Designing a Minibinder for a Pseudomonas KTSC Domain-Containing Protein

The binder covers a largely basic surface on its target, a KTSC domain-containing protein from Pseudomonas. Strands supply an arginine, tyrosines, histidines and a glutamate, while a neighboring loop and helix add more positive charge.

Target sequence: MAKKSRFYRIKTRNGYGPLEDWTVPARKRSLAVAYFRTADIDVYHAEHLGQVEVNTYADPSRGVFFAATVGGADYLFEYGAPGYEWLKDLFEDQFYDAAQELDD

Starting binder, 77 residues: SRVLRRLARLSEDNLEDLVDYYDEYSEFGSRKARRRAEEIARENAGISFDEFLEFVAAQGLNGQPDAVEALIKRAAQ

Predicted starting complex, target first:
């Protein structure tokens, strides 16, 4: 059975630069915001998008990564992306099964 | 209280979503967040979102979503 994660729309501004939109998985809203807490970044919007199905994939060049369709748009979460470690923790069994398949 | 007893019956996922949408509504006044919170409260606890807001205010926990969540989880034990 496919597993789900909460997803959030985060809107940021870096100084006087352009506004940026992000779609990220997290356990809760405050943790999604925390991905963007660095000097000079202002998070001015954080919206709970609901629970979204996440699929776990693997290939030799990327290792294990996650994919979700949120609001009609497709997103990939590779090592280093905001929310990757949350998804790895949440889907630990799927992660290690996929990693094992790469070794086989 | 009746509201607390009803809230204590929420599943963990429903409680966490309710509090998350409450937090969003409290911070930004989001009409969508209010509607989602109302849906969860009515469908799963049998209370209105206004009753939820009155409960939070009565506890002195306005703007403290983690504290609201902890209070309700403690009552569910």
């Amino acid at each position: 059975m496919a597993k789900k994660s909460r997803f959030y729309r985060i809107k940021t501004r870096n100084g006087y630069g352009p506004l940026e939109d992000w779609t990220v998985p997290a356990r809760k809203r405050s943790l999604a915001v925390a991905y963007f807490r660095t000097a000079d970044i202002d998070v001015y919007h954080a919206e709970h998008l609901g629970q979204v199905e996440v699929n776990t994939y693997a290939d030799p060049s990327r290792g294990v990564f996650f994919a979700a369709t949120v609001g009609g748009a497709d997103y990939l979460f590779e090592y280093g992306a905001p929310g990757y470690e949350w998804l790895k923790d949440l889907f630990e069994d799927q992660f290690y099964d996929a990693a094992q398949e790469l070794d086989d | 209280s009746r509201v607390l007893r009803r809230l204590a019956r929420l599943s963990e996922d429903n409680l966490e979503d309710l509090v998350d949408y409450y937090d969003e509504y409290s911070e930004f006044g989001s009409r969508k967040a209010r509607r989602r919170a109302e849906e969860i409260a009515r469908e799963n606890a049998g209370i209105s979102f206004d009753e939820f807001l009155e409960f939070v205010a009565a506890q002195g926990l306005n703007g403290q979503p983690d504290a609201v969540e902890a209070l309700i989880k403690r009552a569910a034990q």

The binder's helix 2 makes most of the initial contacts, presenting acidic side chains to target R6, R27 and R29. All structures and binding outcomes here are computer predictions, not measurements. Each variant is compared with its parent, the best design so far, and substitutions are always in the binder.

1. Problem: Is the variant with E to R at position 39 and N to E at position 44 predicted to bind more strongly? Solution: No, it is predicted to bind more weakly. Neither helix 3 position touches the target steadily, before or after, so contacts do not explain the decline.

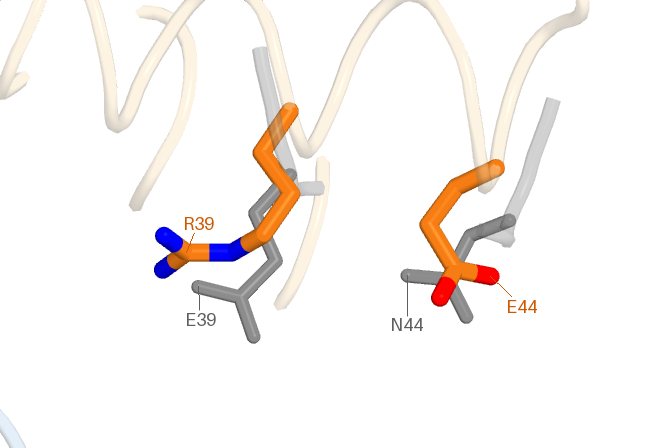
Substitutions to R39 and E44, with old side chains gray and new ones orange; target residues, blue elsewhere, are too distant to appear. The close-ups each come from a single predicted structure, whose polar contacts are dashed; the text counts only contacts that most of the models share.

2. Problem: Which better describes the variant with E to D at position 16 and D to N at positions 17 and 20: stronger or weaker in predicted binding? Solution: Far weaker, with no reliable modelled placement. In the parent, these acids pair with target R6 and R27 and hydrogen-bond to Y8, H48 and the R29 backbone. Shortening one and neutralizing two probably undermines that network.

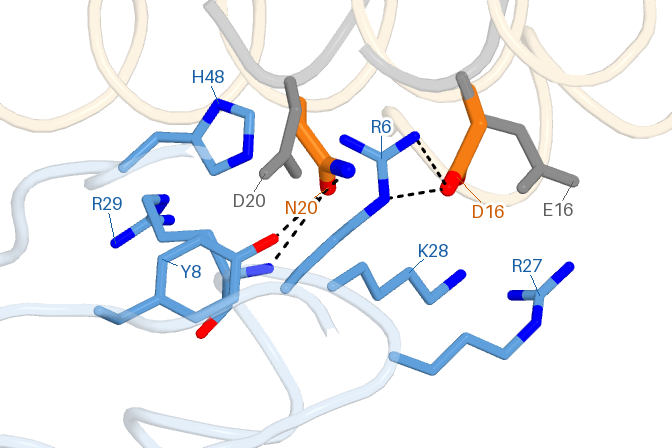
Substitutions to N20 and D16, with target R6, Y8, R27, K28, R29 and H48.

3. Problem: Say we substitute D to Q at position 17, Y to L at position 21 and D to N at position 66. Gain, loss or no real change? Solution: A large predicted loss, leaving the binder's position uncertain. Removing the charges facing target R6 and K28, and the ring against target H48, may all contribute.

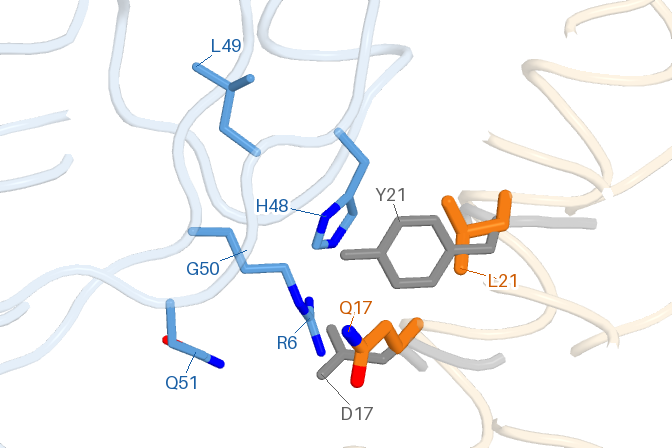
Substitutions to Q17 and L21, near target R6, H48 and Q51.

4. Problem: Do N to D at position 14 and V to I at position 68 strengthen predicted binding? Solution: No, it appears comparable, and the parent stays. These sites, in helices 2 and 5, make no lasting target contact in either design.

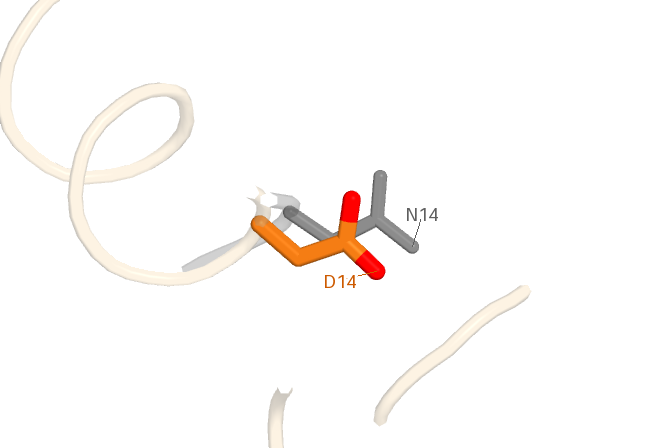
Substitution to D14, with no target residue near enough to draw.

5. Problem: With E to A at position 16, D to Y at position 17 and D to N at position 66, is predicted binding stronger or weaker? Solution: Far weaker, and no dependable complex emerges. The variant gives up acids that pair with target R6, R27 and K28, probably spoiling the charge match.

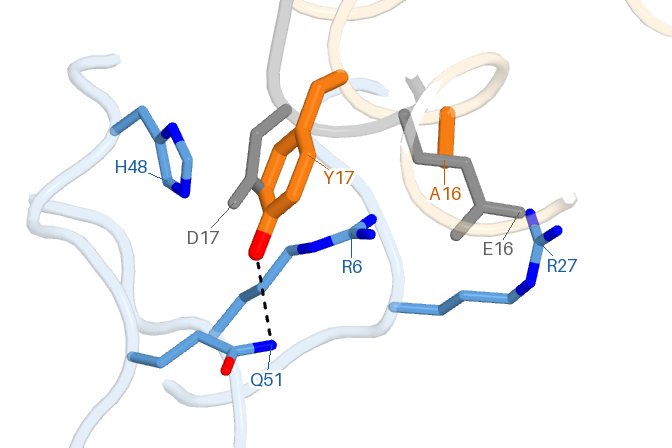
Substitutions to Y17 and A16, with target R6, R27, H48 and Q51.

6. Problem: Suppose we introduce N to D at position 14, E to L at position 16 and N to E at position 44. Gain, loss or neither? Solution: A large predicted gain, and all three pass into the new parent. Position 16 trades salt bridges with target R6 and R27 for packing against R6, R27 and K28, whose long hydrocarbon stems plausibly suit leucine. Elsewhere, binder E12 now pairs with target R27, binder D23 rests against target R29, and binder D66 hydrogen-bonds to target S30. Positions 14 and 44 still lack steady contacts, but leucine's contribution is not isolated.

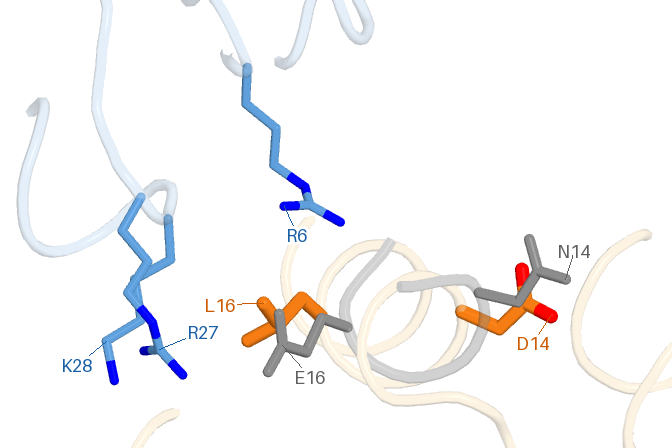
Substitutions to L16 and D14, with target R6, R27 and K28.

7. Problem: Is the variant with E to D at position 24 and E to K at position 43 predicted to bind more strongly? Solution: Yes, by a wide predicted margin, and both substitutions carry forward. Binder E24 hydrogen-bonds to the target's H48 backbone but lies near its negatively charged E47. The shorter D24 gives up both contacts and forms a salt bridge with target R29, plausibly exchanging repulsion for attraction. Binder D20 also gains contact with target K28, while binder F28 leaves target A46. Position 43 has no steady contact, though it may contribute.

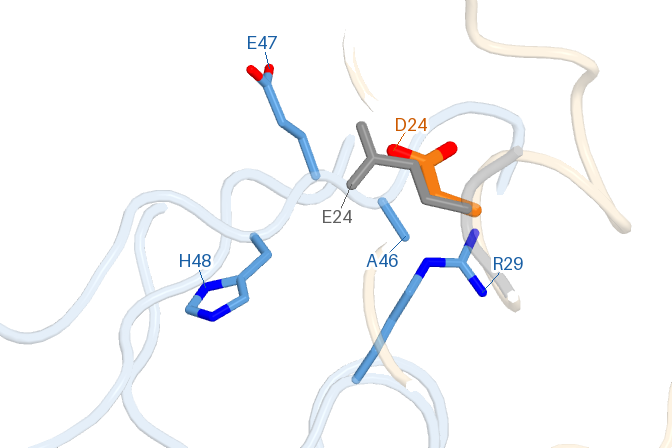
Substitution to D24, with target R29, A46, E47 and H48.

8. Problem: Do D to E at position 17, D to Q at position 24 and F to D at position 28 make a stronger or weaker binder? Solution: A far weaker one, by prediction. E17 keeps its bonds to target R6 and H48 and adds Q51. However, Q24 loses the salt bridge to target R29, and D28 abandons target Y44 and H45. These losses seem to outweigh the additions.

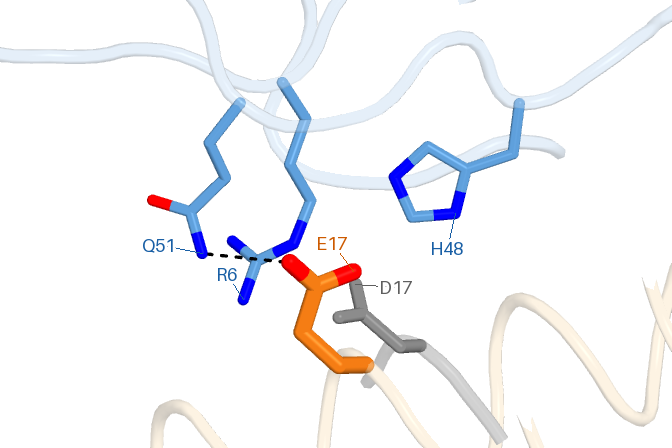
Substitution to E17, with target R6, H48 and Q51.

9. Problem: Say we substitute E to D at position 12 and D to W at position 17. Gain, loss or no real change? Solution: A large predicted loss, without a trustworthy placement. Bulky tryptophan cannot reproduce the salt bridge to target R6, and the shorter D12 may struggle to reach target R27.

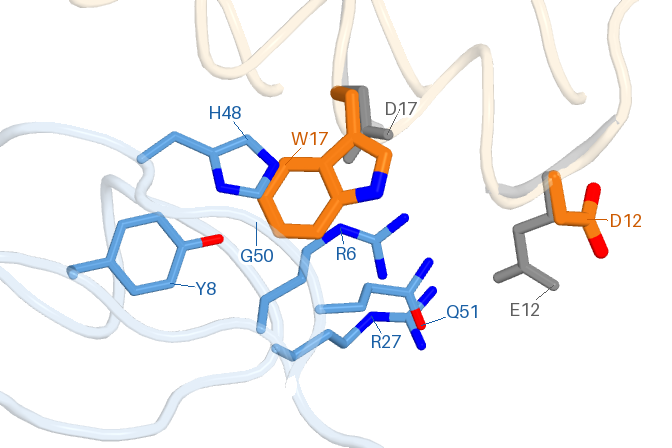
Substitutions to W17 and D12, overlaid on the parent's pose near target R6, R27 and H48.

10. Problem: Do Y to Q at position 21, E to D at position 27 and F to Y at position 28 improve predicted binding? Solution: No, it appears much weaker. Q21 only grazes target H48, where tyrosine makes a packing contact. Yet D27 retains target R29, and Y28 adds hydrogen bonds to the backbone of target Y44 and H45. Losing the ring at 21 is a plausible but unproven cause.

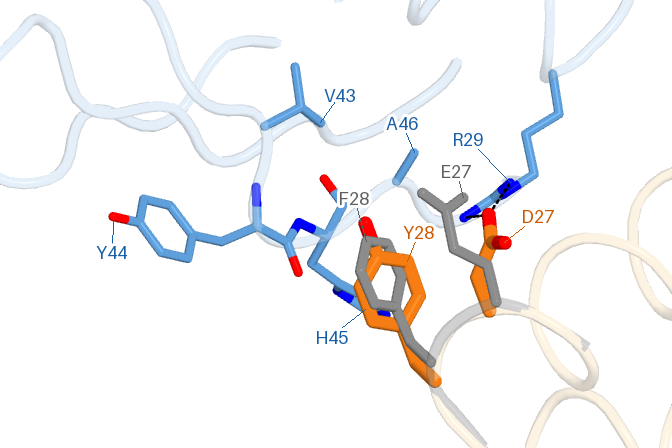
Substitutions to Y28 and D27, with target R29, Y44 and H45.

11. Problem: With D to K at position 20, E to D at position 27 and F to L at position 28, is predicted binding stronger or weaker? Solution: Far weaker, with no convincing bound arrangement. The parent's D20 nestles among target Y8, K28, R29 and H48, accepting hydrogen bonds. A long, positive lysine probably fits badly there, although the other substitutions may share responsibility.

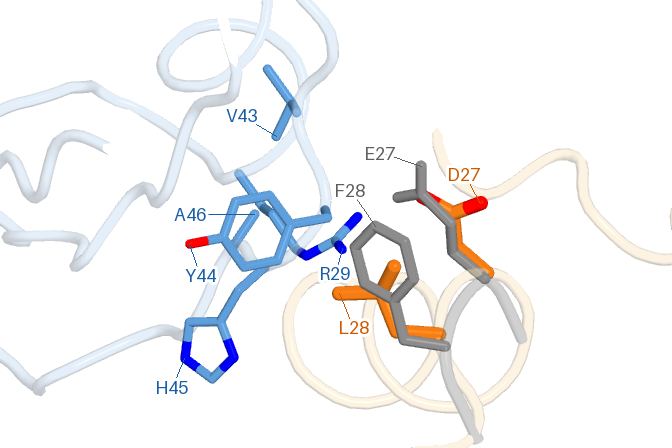
Substitutions to D27 and L28, overlaid on the parent's pose near target R29, Y44 and H45.

12. Problem: Suppose we introduce D to Y at position 23 and E to Y at position 69. Gain, loss or neither? Solution: A large predicted loss. Y23 still leans on target R29 but cannot form a salt bridge. In helix 5, Y69 merely brushes target R27, whereas glutamate pairs with both R27 and K28. Binder D20 also loses its hold on target K28 and R29. Rings seem poor replacements for these charges.

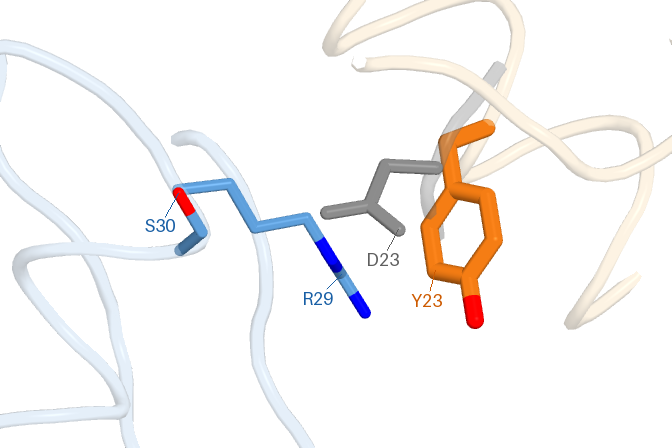
Substitution to Y23, with target R29 and S30.

13. Problem: Is the variant with Y to L at position 21 and D to Y at position 23 expected to bind more strongly? Solution: No, predicted binding falls sharply. L21 scarcely reaches target H48, and Y23 forfeits the salt bridge to target R29. Binder D20 loses packing as in the previous variant, suggesting that Y23 disturbs its neighbor.

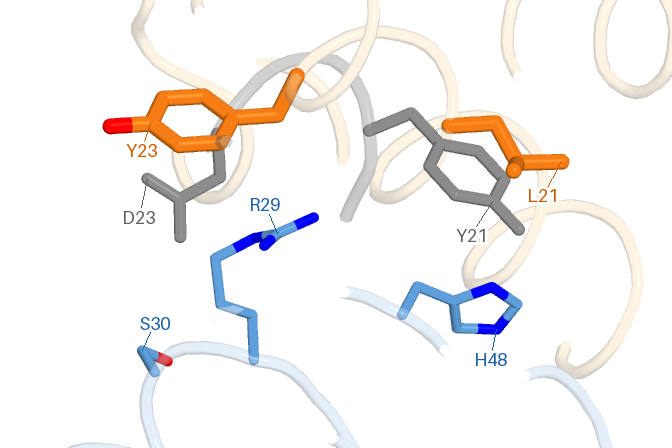
Substitutions to Y23 and L21, with target R29, S30 and H48.

14. Problem: Do D to E at position 13, D to Y at position 17 and Y to L at position 21 make a stronger or weaker binder? Solution: A far weaker one, as modelled. E13 turns to target Q51 and Y17 lies against target H48, so both salt bridges to target R6 vanish. L21 loses steady contact, probably compounding the damage.

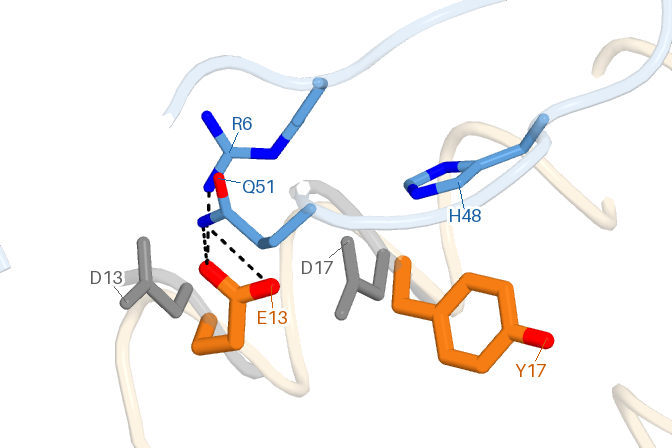
Substitutions to E13 and Y17, with target R6, H48 and Q51.

15. Problem: Say we substitute E to D at position 12, E to R at position 69 and K to R at position 73. Gain, loss or no real change? Solution: A large predicted loss, with the binding geometry unresolved. Binder K73 already sits near positive target R27, and arginine preserves that mismatch. Reversing the charge at 69 probably adds repulsion from target R27 and K28, while the acid at 12 loses reach.

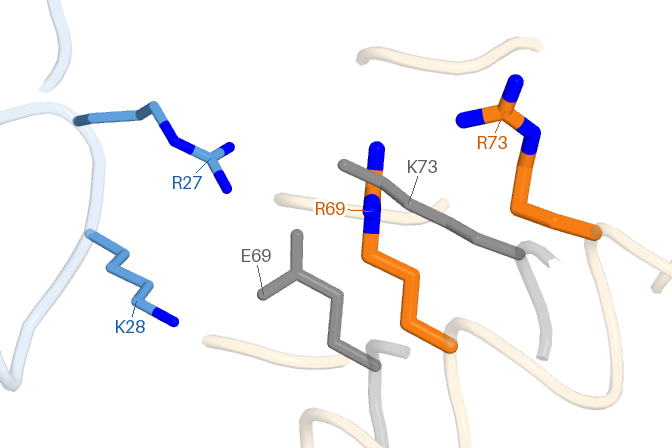
Substitutions to R69 and R73, with target R27 and K28.

16. Problem: Do E to D at position 12, D to N at position 13 and F to E at position 28 strengthen predicted binding? Solution: No, it appears far weaker, and the binder cannot be placed reliably. Possible causes include a shorter reach toward target R27, a missing charge beside target R6, and an acid replacing the ring against target Y44 and H45.

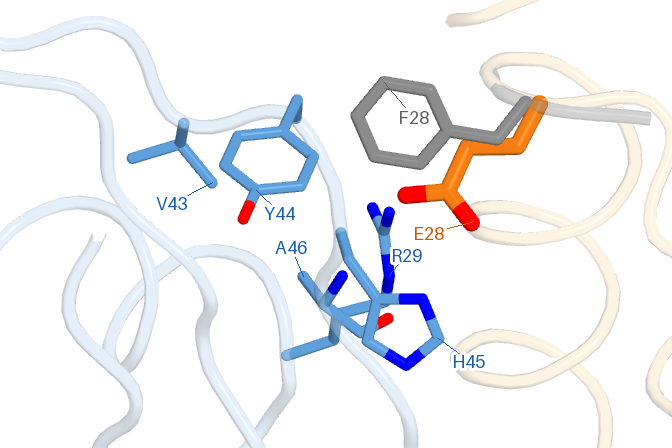
Substitution to E28, overlaid on the parent's pose near target Y44, H45 and A46.

17. Problem: With D to E at position 13, D to N at position 23 and F to Y at position 28, is predicted binding stronger or weaker? Solution: Far weaker in the model. E13 preserves the bonds to target R6, but N23 loses the salt bridge to target R29. Y28 swaps packing against target Y44 for a hydrogen bond to the A46 backbone. Binder D20 also loses contact with target K28 and R29, and binder D24 approaches acidic target E47, suggesting a less favorable seating of helix 2.

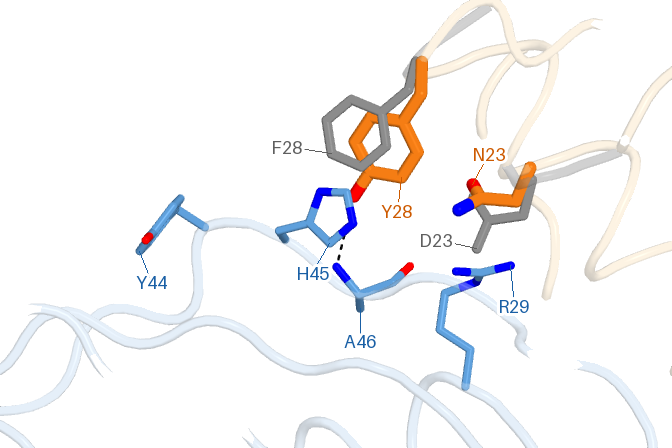
Substitutions to Y28 and N23 near target R29, Y44, H45 and A46, with the parent overlaid on the new pose.

The best design overall is variant 7, with a confidently modelled interface and far better predicted binding than the start. It carries the new residues D14, L16, D24, K43 and E44.

Final sequence: SRVLRRLARLSEDDLLDLVDYYDDYSEFGSRKARRRAEEIARKEAGISFDEFLEFVAAQGLNGQPDAVEALIKRAAQ

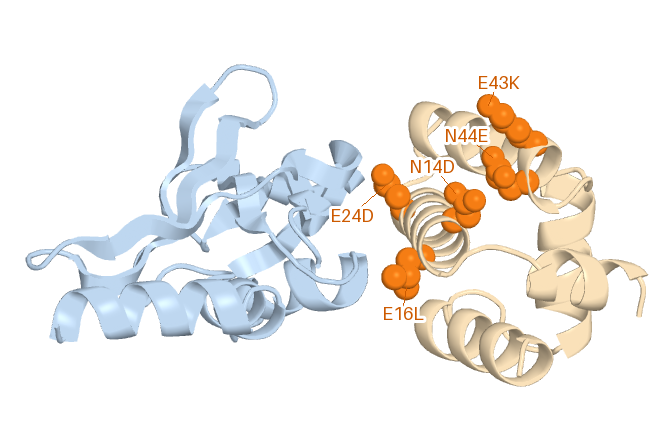
The final complex, with the target pale blue, the binder pale orange and side chains that differ from the start as orange spheres.

The predictions favor an acidic helix 2 supported by acids in helix 5. Binder D13 and D17 pair with target R6; binder D23, D24 and E27 surround target R29; and binder E12, D66 and E69 engage the target's R27 and K28. Binder D20 hydrogen-bonds to target Y8 and the R29 backbone, while binder K32 pairs with target E47. Among these charges, the favored design places leucine at 16 against target R6, tyrosine at 21 against target H48, and phenylalanine at 28 against target Y44 and H45.

Because the substitutions come in groups, individual preferences remain inferences. The predictions favor keeping a short acid at 24, and they argue against neutralizing the acids at 17, 20 and 23, putting positive charge at 20 or 69, or replacing the rings at 21 and 28.